A nanobody against a Bacteroides polysaccharide deacetylase

The starting design was a 117-residue nanobody (VHH) modelled against a polysaccharide deacetylase from Bacteroides, or possibly one domain of that enzyme. The structures here were computed rather than measured, so every effect on binding is a prediction too.

Target sequence: MDYISSESEIGKLIEEADLIIGAGITAYEGVLRRKPVIVVGDYGLGGLVTPDTFRKHYNNRFRGKINGVRNESFSLENLEKEIYKSFNLTFQELQMMSNQTITLQNI

Starting nanobody: QVQLQESGGGLVEAGGSLRLSCLGSGLYSSLREVGWFRQAPGKEREFVASIILSSGTTNYADSVKGRFTISRDNAKNTVYLQMSSLKPEDTAVYYCAGKTYLNRTVWGQGTQVTVSS

Backbone model:
Amino acid sequence: MDYISSESEIGKLIEEADLIIGAGITAYEGVLRRKPVIVVGDYGLGGLVTPDTFRKHYNNRFRGKINGVRNESFSLENLEKEIYKSFNLTFQELQMMSNQTITLQNI
Amino acid sequence: QVQLQESGGGLVEAGGSLRLSCLGSGLYSSLREVGWFRQAPGKEREFVASIILSSGTTNYADSVKGRFTISRDNAKNTVYLQMSSLKPEDTAVYYCAGKTYLNRTVWGQGTQVTVSS
């Protein structure tokens, strides 16, 4: 699986999105750009990034490894639940997680 | 389909006050939250303040707490940003944004605020 080859290409696509579903750098860039992000990757459905779940997602590099389980909870029903949760994220919550990402990447 | 339009921008001296308005049209009831963002030349757009339209719950960036007040008048489909004790660093284009109950963001066109020393 190939990622977009440059940061500017990924950033431009993310700026146009209302919701990001993905993993790794795409998820990271989504959070940085204040977009709602649902992590789905090699380890299955990691779920919506919220203030409560942000640190867990950041610590596993947005790869979807939650509780060490791969693909266990992934279903269209579970994804739909995460999408509905994303509707409740506020501007302030998205900004807070972006700020936390900037803080953490700067050590 | 909701549209937002800002007004009230202009030139004001440091220490002065200005009130921005964000007028909504169309399906205003589809909006859950309205916020103000600003962007100065050469900087990224930053959050200023927001209000949940149903509850009136407000949030502010630290840089504007105590100086700016966000409020709503749901009967007029309008959100206000009262800016007081203005500083030159408040100079920016101010954008009104609405977030719908379906997580879609709608932006206004922006209004220029310039604070002179």

Residues are numbered sequentially along each chain, with no antibody numbering scheme. The nanobody sat against a largely helical stretch near the target's C-terminus. The target's Phe91 lay among Glu33 of CDR1, framework residues Phe37 and Phe47, and Ala97, Lys99 and Thr105 of CDR3. Glu33 also touched the target's Thr90 and hydrogen-bonded to the backbone of Phe91.

On one side, the nanobody's Phe47 reached the target's Gln92 and Gln95, and Asn59 of CDR2 met Gln92. On the other, Arg32 of CDR1 rested against the target's Asn88, while Leu102 and Asn103 of CDR3 covered its Phe87 and Arg104 reached its Asp18. In each round, a script mutated the current lead, which was initially this design.

Round 1. With Lys99Met/Tyr101Ser, computed binding went up, and the variant became the current lead. Methionine kept the lysine's contact with the target's Phe91, offering a similarly long, flexible side chain without a charge, which plausibly suited the aromatic ring better. Position 101 only grazed the target's Phe87, whether tyrosine or serine. Elsewhere, the nanobody's Arg32 gained contact with Phe87 and a hydrogen bond to the backbone of the target's Leu89, and Asn103 reached the target's Pro36. Because the mutations came together, neither could be credited alone.

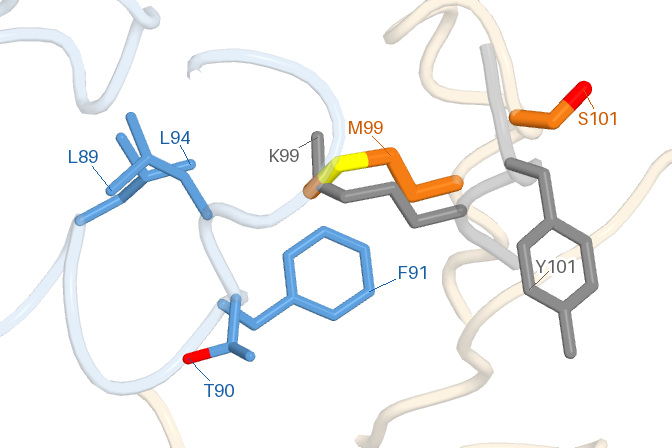
Lys99Met/Tyr101Ser near the target's Leu89, Thr90, Phe91 and Leu94, with old side chains in gray, new ones in orange and target residues in blue. In every panel, a dashed line is a polar contact in that particular model; the text counts only contacts that most of the models share.

Round 2. Arg104Tyr/Thr105Gly scored far below the current lead. In the lead, Arg104 formed a salt bridge with the target's Asp18, and Thr105 lay against its Phe91. The variant could not be placed reliably on the target, so there were no new contacts to inspect. Tyrosine cannot supply the positive charge, and glycine leaves no side chain to meet the ring. Either loss could have been responsible.

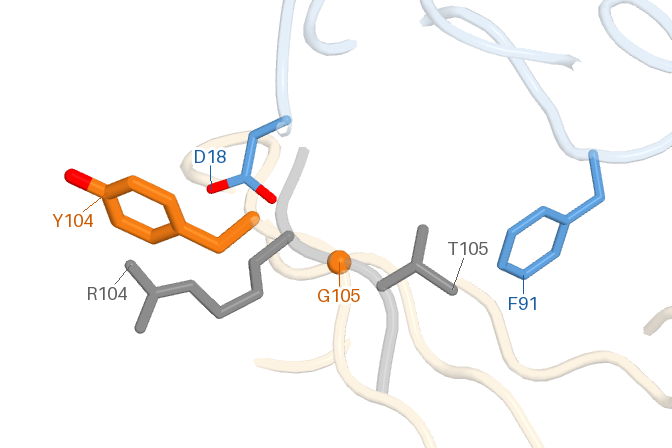
Arg104Tyr/Thr105Gly with the target's Asp18 and Phe91.

Round 3. Met99Lys/Asn103Leu was less likely to bind, by the model. The restored lysine touched the target's Thr90 as well as Phe91. Asn103 had contacted the target's Pro36 and Phe87 and hydrogen-bonded to Ser86; leucine kept Phe87 but gave up the others, lying against Asp18 and Leu19 instead. The nanobody's Arg32 also lost its contact with Phe87 and its bond to the Leu89 backbone, and Phe47 came away from Phe91. Both the returned charge and the missing amide were plausible causes.

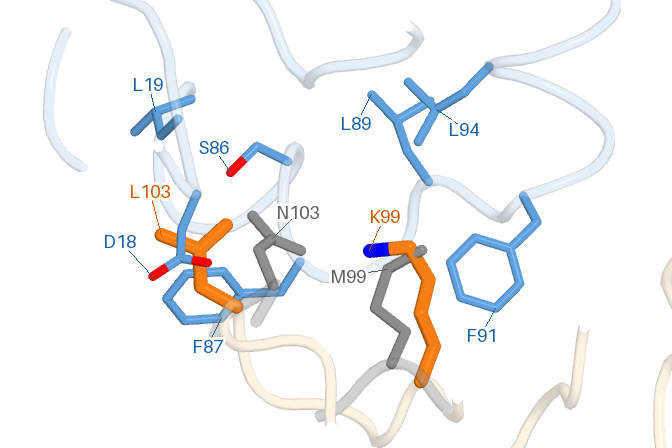
Met99Lys/Asn103Leu among the target's Asp18, Leu19, Ser86, Phe87 and Phe91.

Round 4. Ser101Pro lowered computed binding. Like serine, proline hardly reached the target's Phe87, and the differences appeared elsewhere. The nanobody's Arg32 lost contact with that ring, and the backbone of its Tyr60 lost a hydrogen bond to the target's Gln92. Proline restricts the backbone and has no amide hydrogen, so it may have reshaped CDR3 enough to shift how the whole nanobody sat.

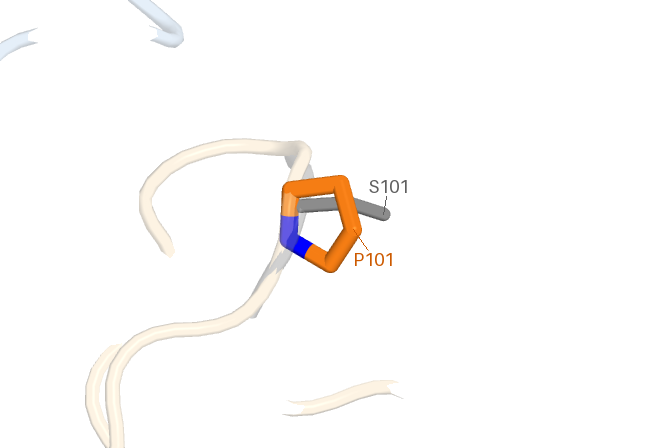
Ser101Pro, with no target residue close enough to be drawn.

Round 5. The Glu33Ile/Ile52Leu variant was expected to be a much weaker binder, and the model found no convincing placement for it. Glu33 had lain against the target's Thr90 and Phe91 and hydrogen-bonded to the Phe91 backbone, whereas Ile52 in CDR2 had only brushed Thr90. An isoleucine side chain cannot accept a hydrogen bond. That made position 33 the likelier cause, although the conservative change at 52 was not tested separately.

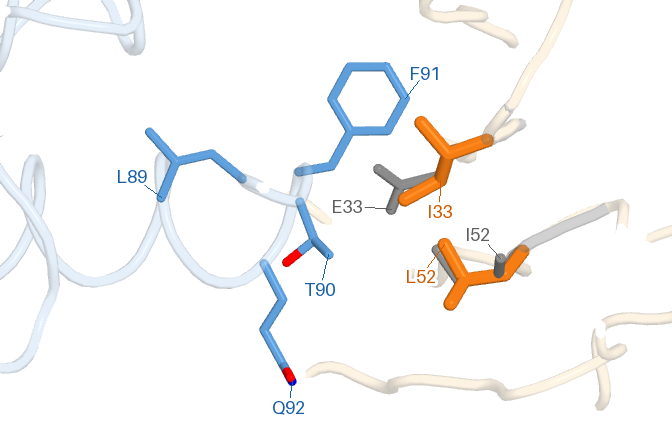
Glu33Ile/Ile52Leu laid onto the earlier design's pose, beside the target's Leu89, Thr90, Phe91 and Gln92.

Round 6. Asn103Phe sent computed binding sharply down. The phenylalanine touched the target's Ser86 and Phe87, but the hydrogen bond to Ser86 and the contact with Pro36 were gone. The nanobody's Arg32 again lost contact with Phe87. Placing one aromatic ring beside another can look attractive, but this single mutation suggested that a small side chain able to hydrogen-bond fitted the spot much better.

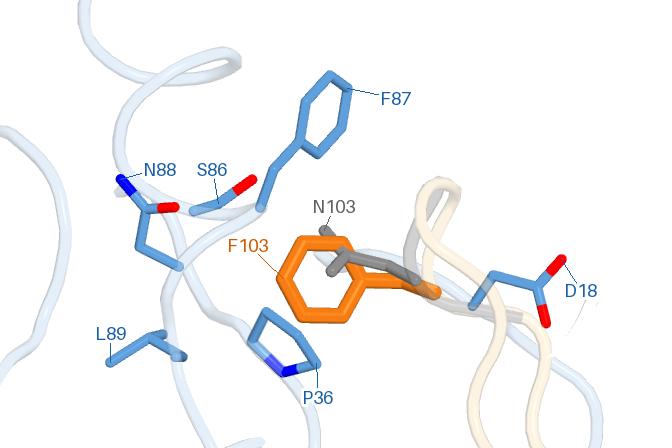
Asn103Phe with the target's Asp18, Pro36, Ser86 and Phe87.

Round 7. Asn59Lys left computed binding essentially unchanged, and the current lead was kept. Lysine lay against the target's Gln92 just as asparagine had. A neutral glutamine offers no salt bridge, so the added charge apparently had little to gain, while the extra length was tolerated.

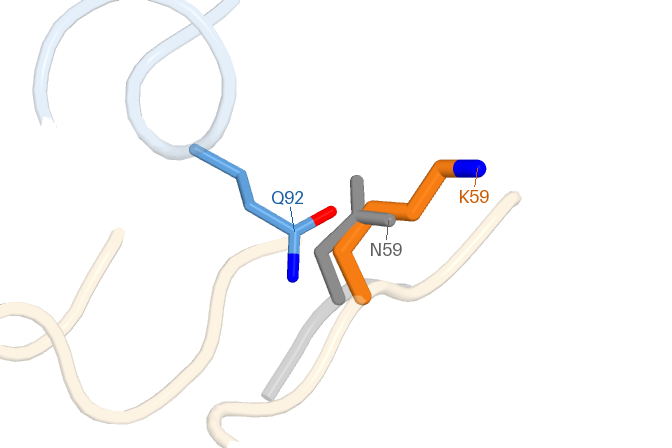
Asn59Lys beside the target's Gln92.

Round 8. Ala97Gly scored far below the current lead. The alanine's methyl group had rested on the target's Phe91, and glycine was left almost out of reach of the ring. Removing so little had a large effect, probably because it opened a gap in the pocket around Phe91. Glycine may also have loosened the base of CDR3.

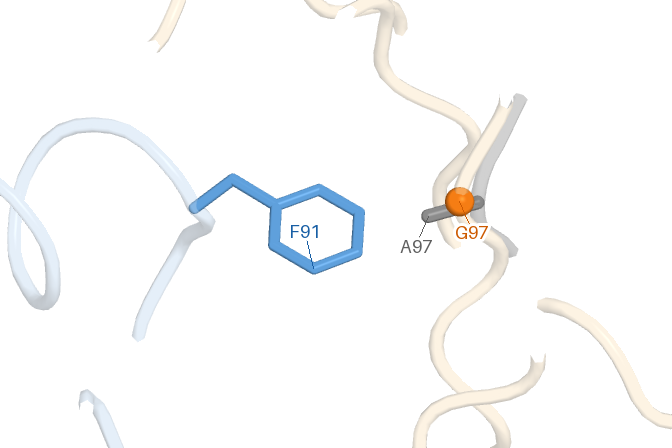
Ala97Gly next to the target's Phe91.

Round 9. By the model, Ser101Tyr/Asn103Leu was less likely to bind. The restored tyrosine, like serine, scarcely met the target's Phe87. This time leucine retained the contacts with the target's Pro36 and Phe87 and touched Ser86, but its side chain could not hydrogen-bond there. The nanobody's Arg32 lost contact with Phe87 once more. The tyrosine's share was unknown, but the missing Ser86 bond was common to rounds 3, 6 and 9, which pointed to a role for the asparagine's amide.

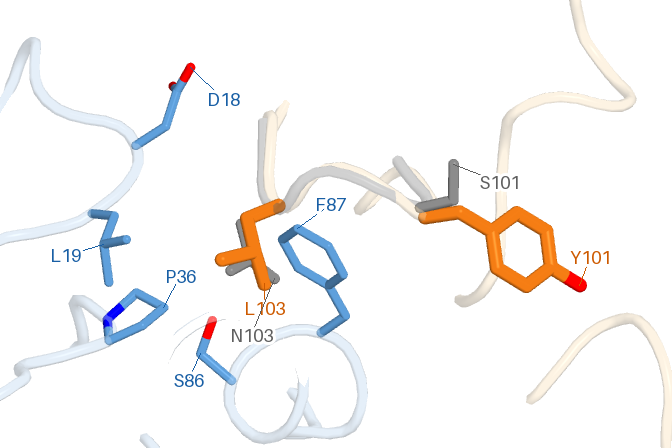
Ser101Tyr/Asn103Leu with the target's Asp18, Leu19, Pro36, Ser86 and Phe87.

Round 10. After Ser50His, computed binding fell steeply, and no dependable pose emerged. Ser50 of CDR2 had made only marginal contact with the target's Phe91, so lost contacts did little to explain the result. More likely, the serine occupied a tight space at the edge of the pocket, where an imidazole ring would crowd either the target or neighbouring nanobody residues.

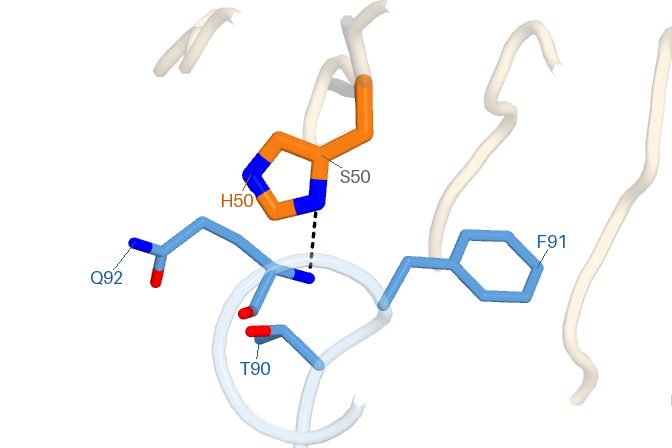
Ser50His near the target's Thr90, Phe91 and Gln92.

Round 11. Arg32Leu made the nanobody far less likely to bind, by the model, and left its position on the target uncertain. Arg32 had lain against the target's Phe87 and hydrogen-bonded to the backbone of Phe87 and Leu89. Backbone carbonyls where a helix gives way to a loop are often free to accept such bonds, and a guanidinium group is well shaped to donate them. Leucine is shorter and has no side-chain donor, which probably accounted for the loss.

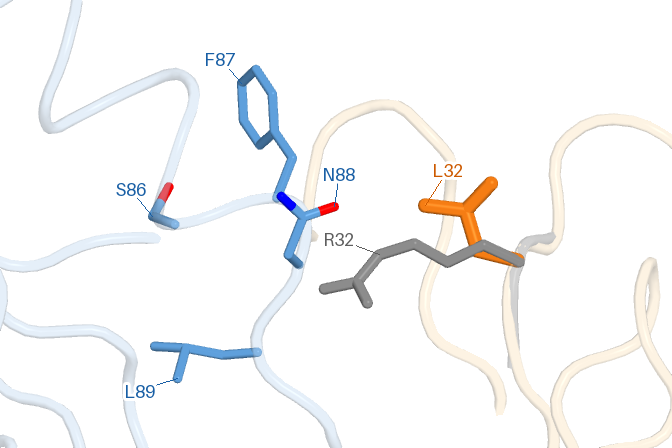
Arg32Leu laid onto the earlier design's pose, with the target's Ser86, Phe87, Asn88 and Leu89.

Round 12. Thr105Val scored above the current lead and took its place, carrying forward Met99 and Ser101. Valine met the target's Phe91 as threonine had, and the nanobody's Arg32 picked up contact with the target's Asn88. Threonine and valine have nearly the same shape, with a methyl group replacing the hydroxyl. The gain therefore most likely came from making the surroundings of Phe91 less polar while preserving the fit.

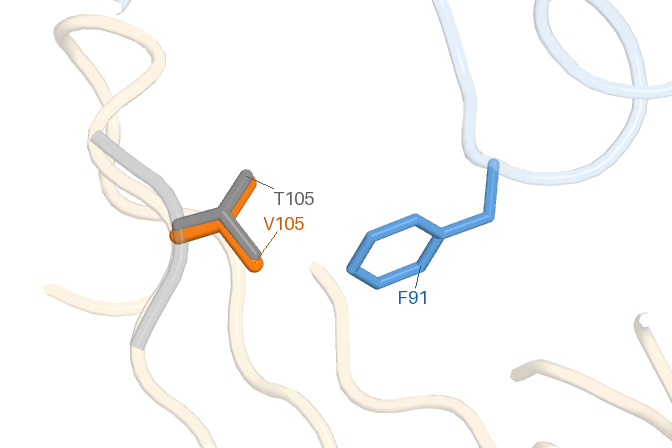
Thr105Val against the target's Phe91.

Round 13. Arg32Lys/Arg104Lys was expected to be a far weaker binder than the current lead. Lys32 still hydrogen-bonded to the backbone of the target's Phe87 and Leu89, but lost the arginine's broader contact with Phe87 and Asn88. Lys104 still touched the target's Asp18, but without the salt bridge. Both charges had been conserved, so the reach and flat shape of arginine seemed to matter at one or both positions.

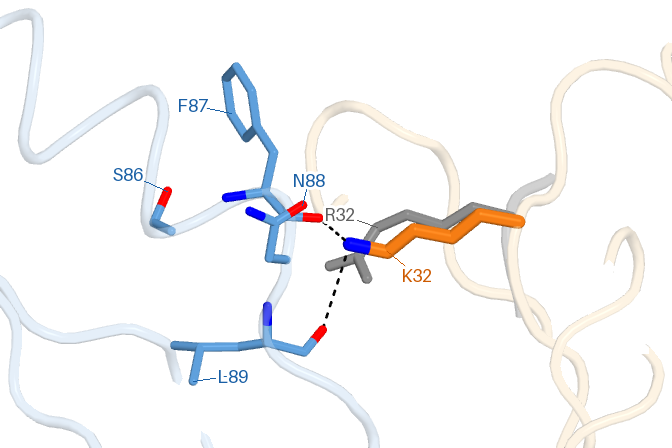
Arg32Lys beside the target's Ser86, Phe87, Asn88 and Leu89.

Round 14. With Ala97Trp, computed binding dropped a long way, and the model could not settle on a pose. Alanine had sat directly against the target's Phe91, and an indole there would probably fill the space that the target's ring needed. Taken with the glycine result, this suggested that position 97 had to supply some nonpolar surface within a strict size limit.

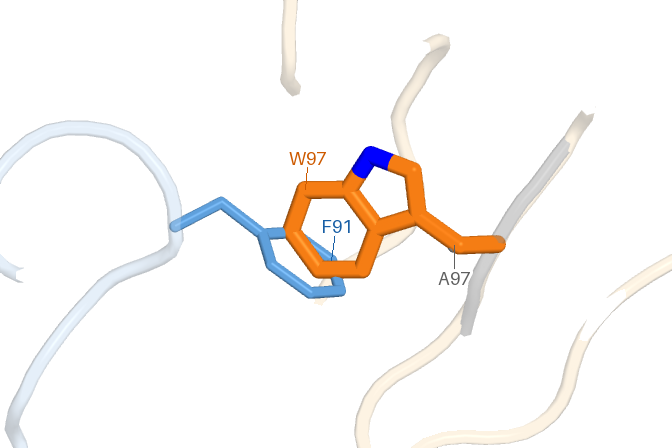
Ala97Trp laid onto the earlier design's pose, next to the target's Phe91.

Round 15. Asn59Ile/Ala97Pro was expected to be a stronger binder and became the current lead, retaining Met99, Ser101 and Val105. Isoleucine kept the contact with the target's Gln92 and added Thr90, whose methyl group could suit a nonpolar partner. Proline stayed against the target's Phe91, while the nanobody's Ser50 lost contact with that ring. Slightly larger than alanine, proline may have filled the pocket more closely or stiffened the base of CDR3. Neither mutation was tested alone, so the gain belonged to the pair.

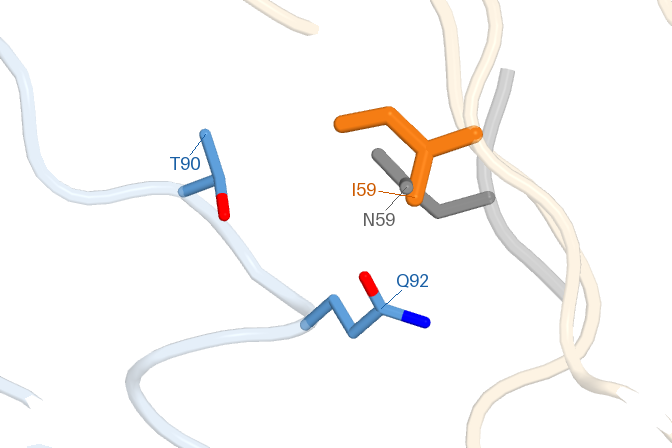
Asn59Ile with the target's Thr90 and Gln92.

Round 16. Asn103Arg/Arg104Tyr scored far below the current lead and gave no trustworthy model of the complex. Asn103 had touched the target's Asp18, Pro36 and Phe87 and hydrogen-bonded to Ser86, while Arg104 had made the salt bridge to Asp18. Moving the arginine one position earlier evidently did not preserve that arrangement. Arginine can donate hydrogen bonds but may have been too long for position 103. Tyr104 had also featured in the large drop of round 2, though never on its own.

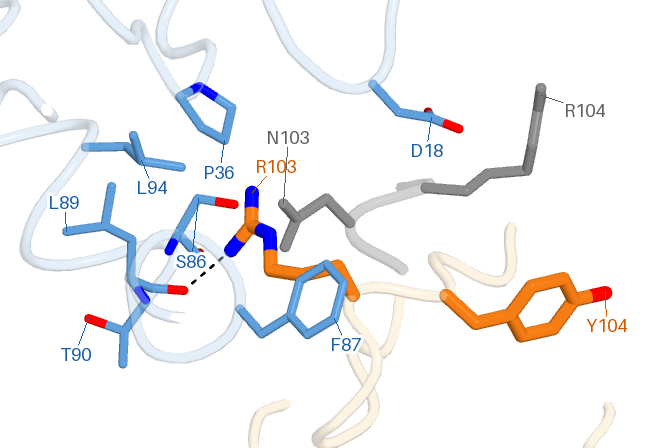
Asn103Arg/Arg104Tyr among the target's Asp18, Pro36, Ser86, Phe87 and Leu89.

The best design overall was the lead from round 15, which differed from the start by Asn59Ile/Ala97Pro/Lys99Met/Tyr101Ser/Thr105Val. It was expected to be a far stronger binder than the starting nanobody, and its interface was modelled with confidence.

Final nanobody: QVQLQESGGGLVEAGGSLRLSCLGSGLYSSLREVGWFRQAPGKEREFVASIILSSGTTIYADSVKGRFTISRDNAKNTVYLQMSSLKPEDTAVYYCPGMTSLNRVVWGQGTQVTVSS

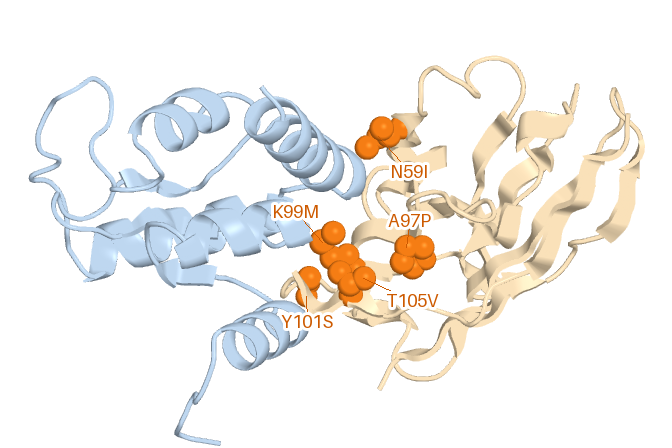
The whole final complex, with the target in pale blue, the nanobody in pale orange and side chains that differ from the start as orange spheres.

The predictions favor a binder that encloses the target's Phe91 in a close-fitting, mostly nonpolar pocket. Here that meant Phe37, Phe47, Pro97, Met99 and Val105, with the clearest single gain from valine at 105. Position 97 appears to need a compact side chain, with both glycine and tryptophan strongly disfavored, and position 50 is best kept small. Position 59 looks more tolerant, and isoleucine there reached both Thr90 and Gln92 of the target.

Around that pocket, the predictions favor specific polar partners: Arg32 for the target's Phe87 and Leu89 backbone, Glu33 for its Phe91 backbone, Asn103 for its Ser86 and Arg104 for its Asp18, with Leu102 covering Phe87. The evidence for Glu33 and Arg104 comes only from paired mutations. The changes to avoid are hydrophobic replacements for these polar residues, swapping both arginines for lysine, proline at 101 and large rings that crowd the space for Phe91.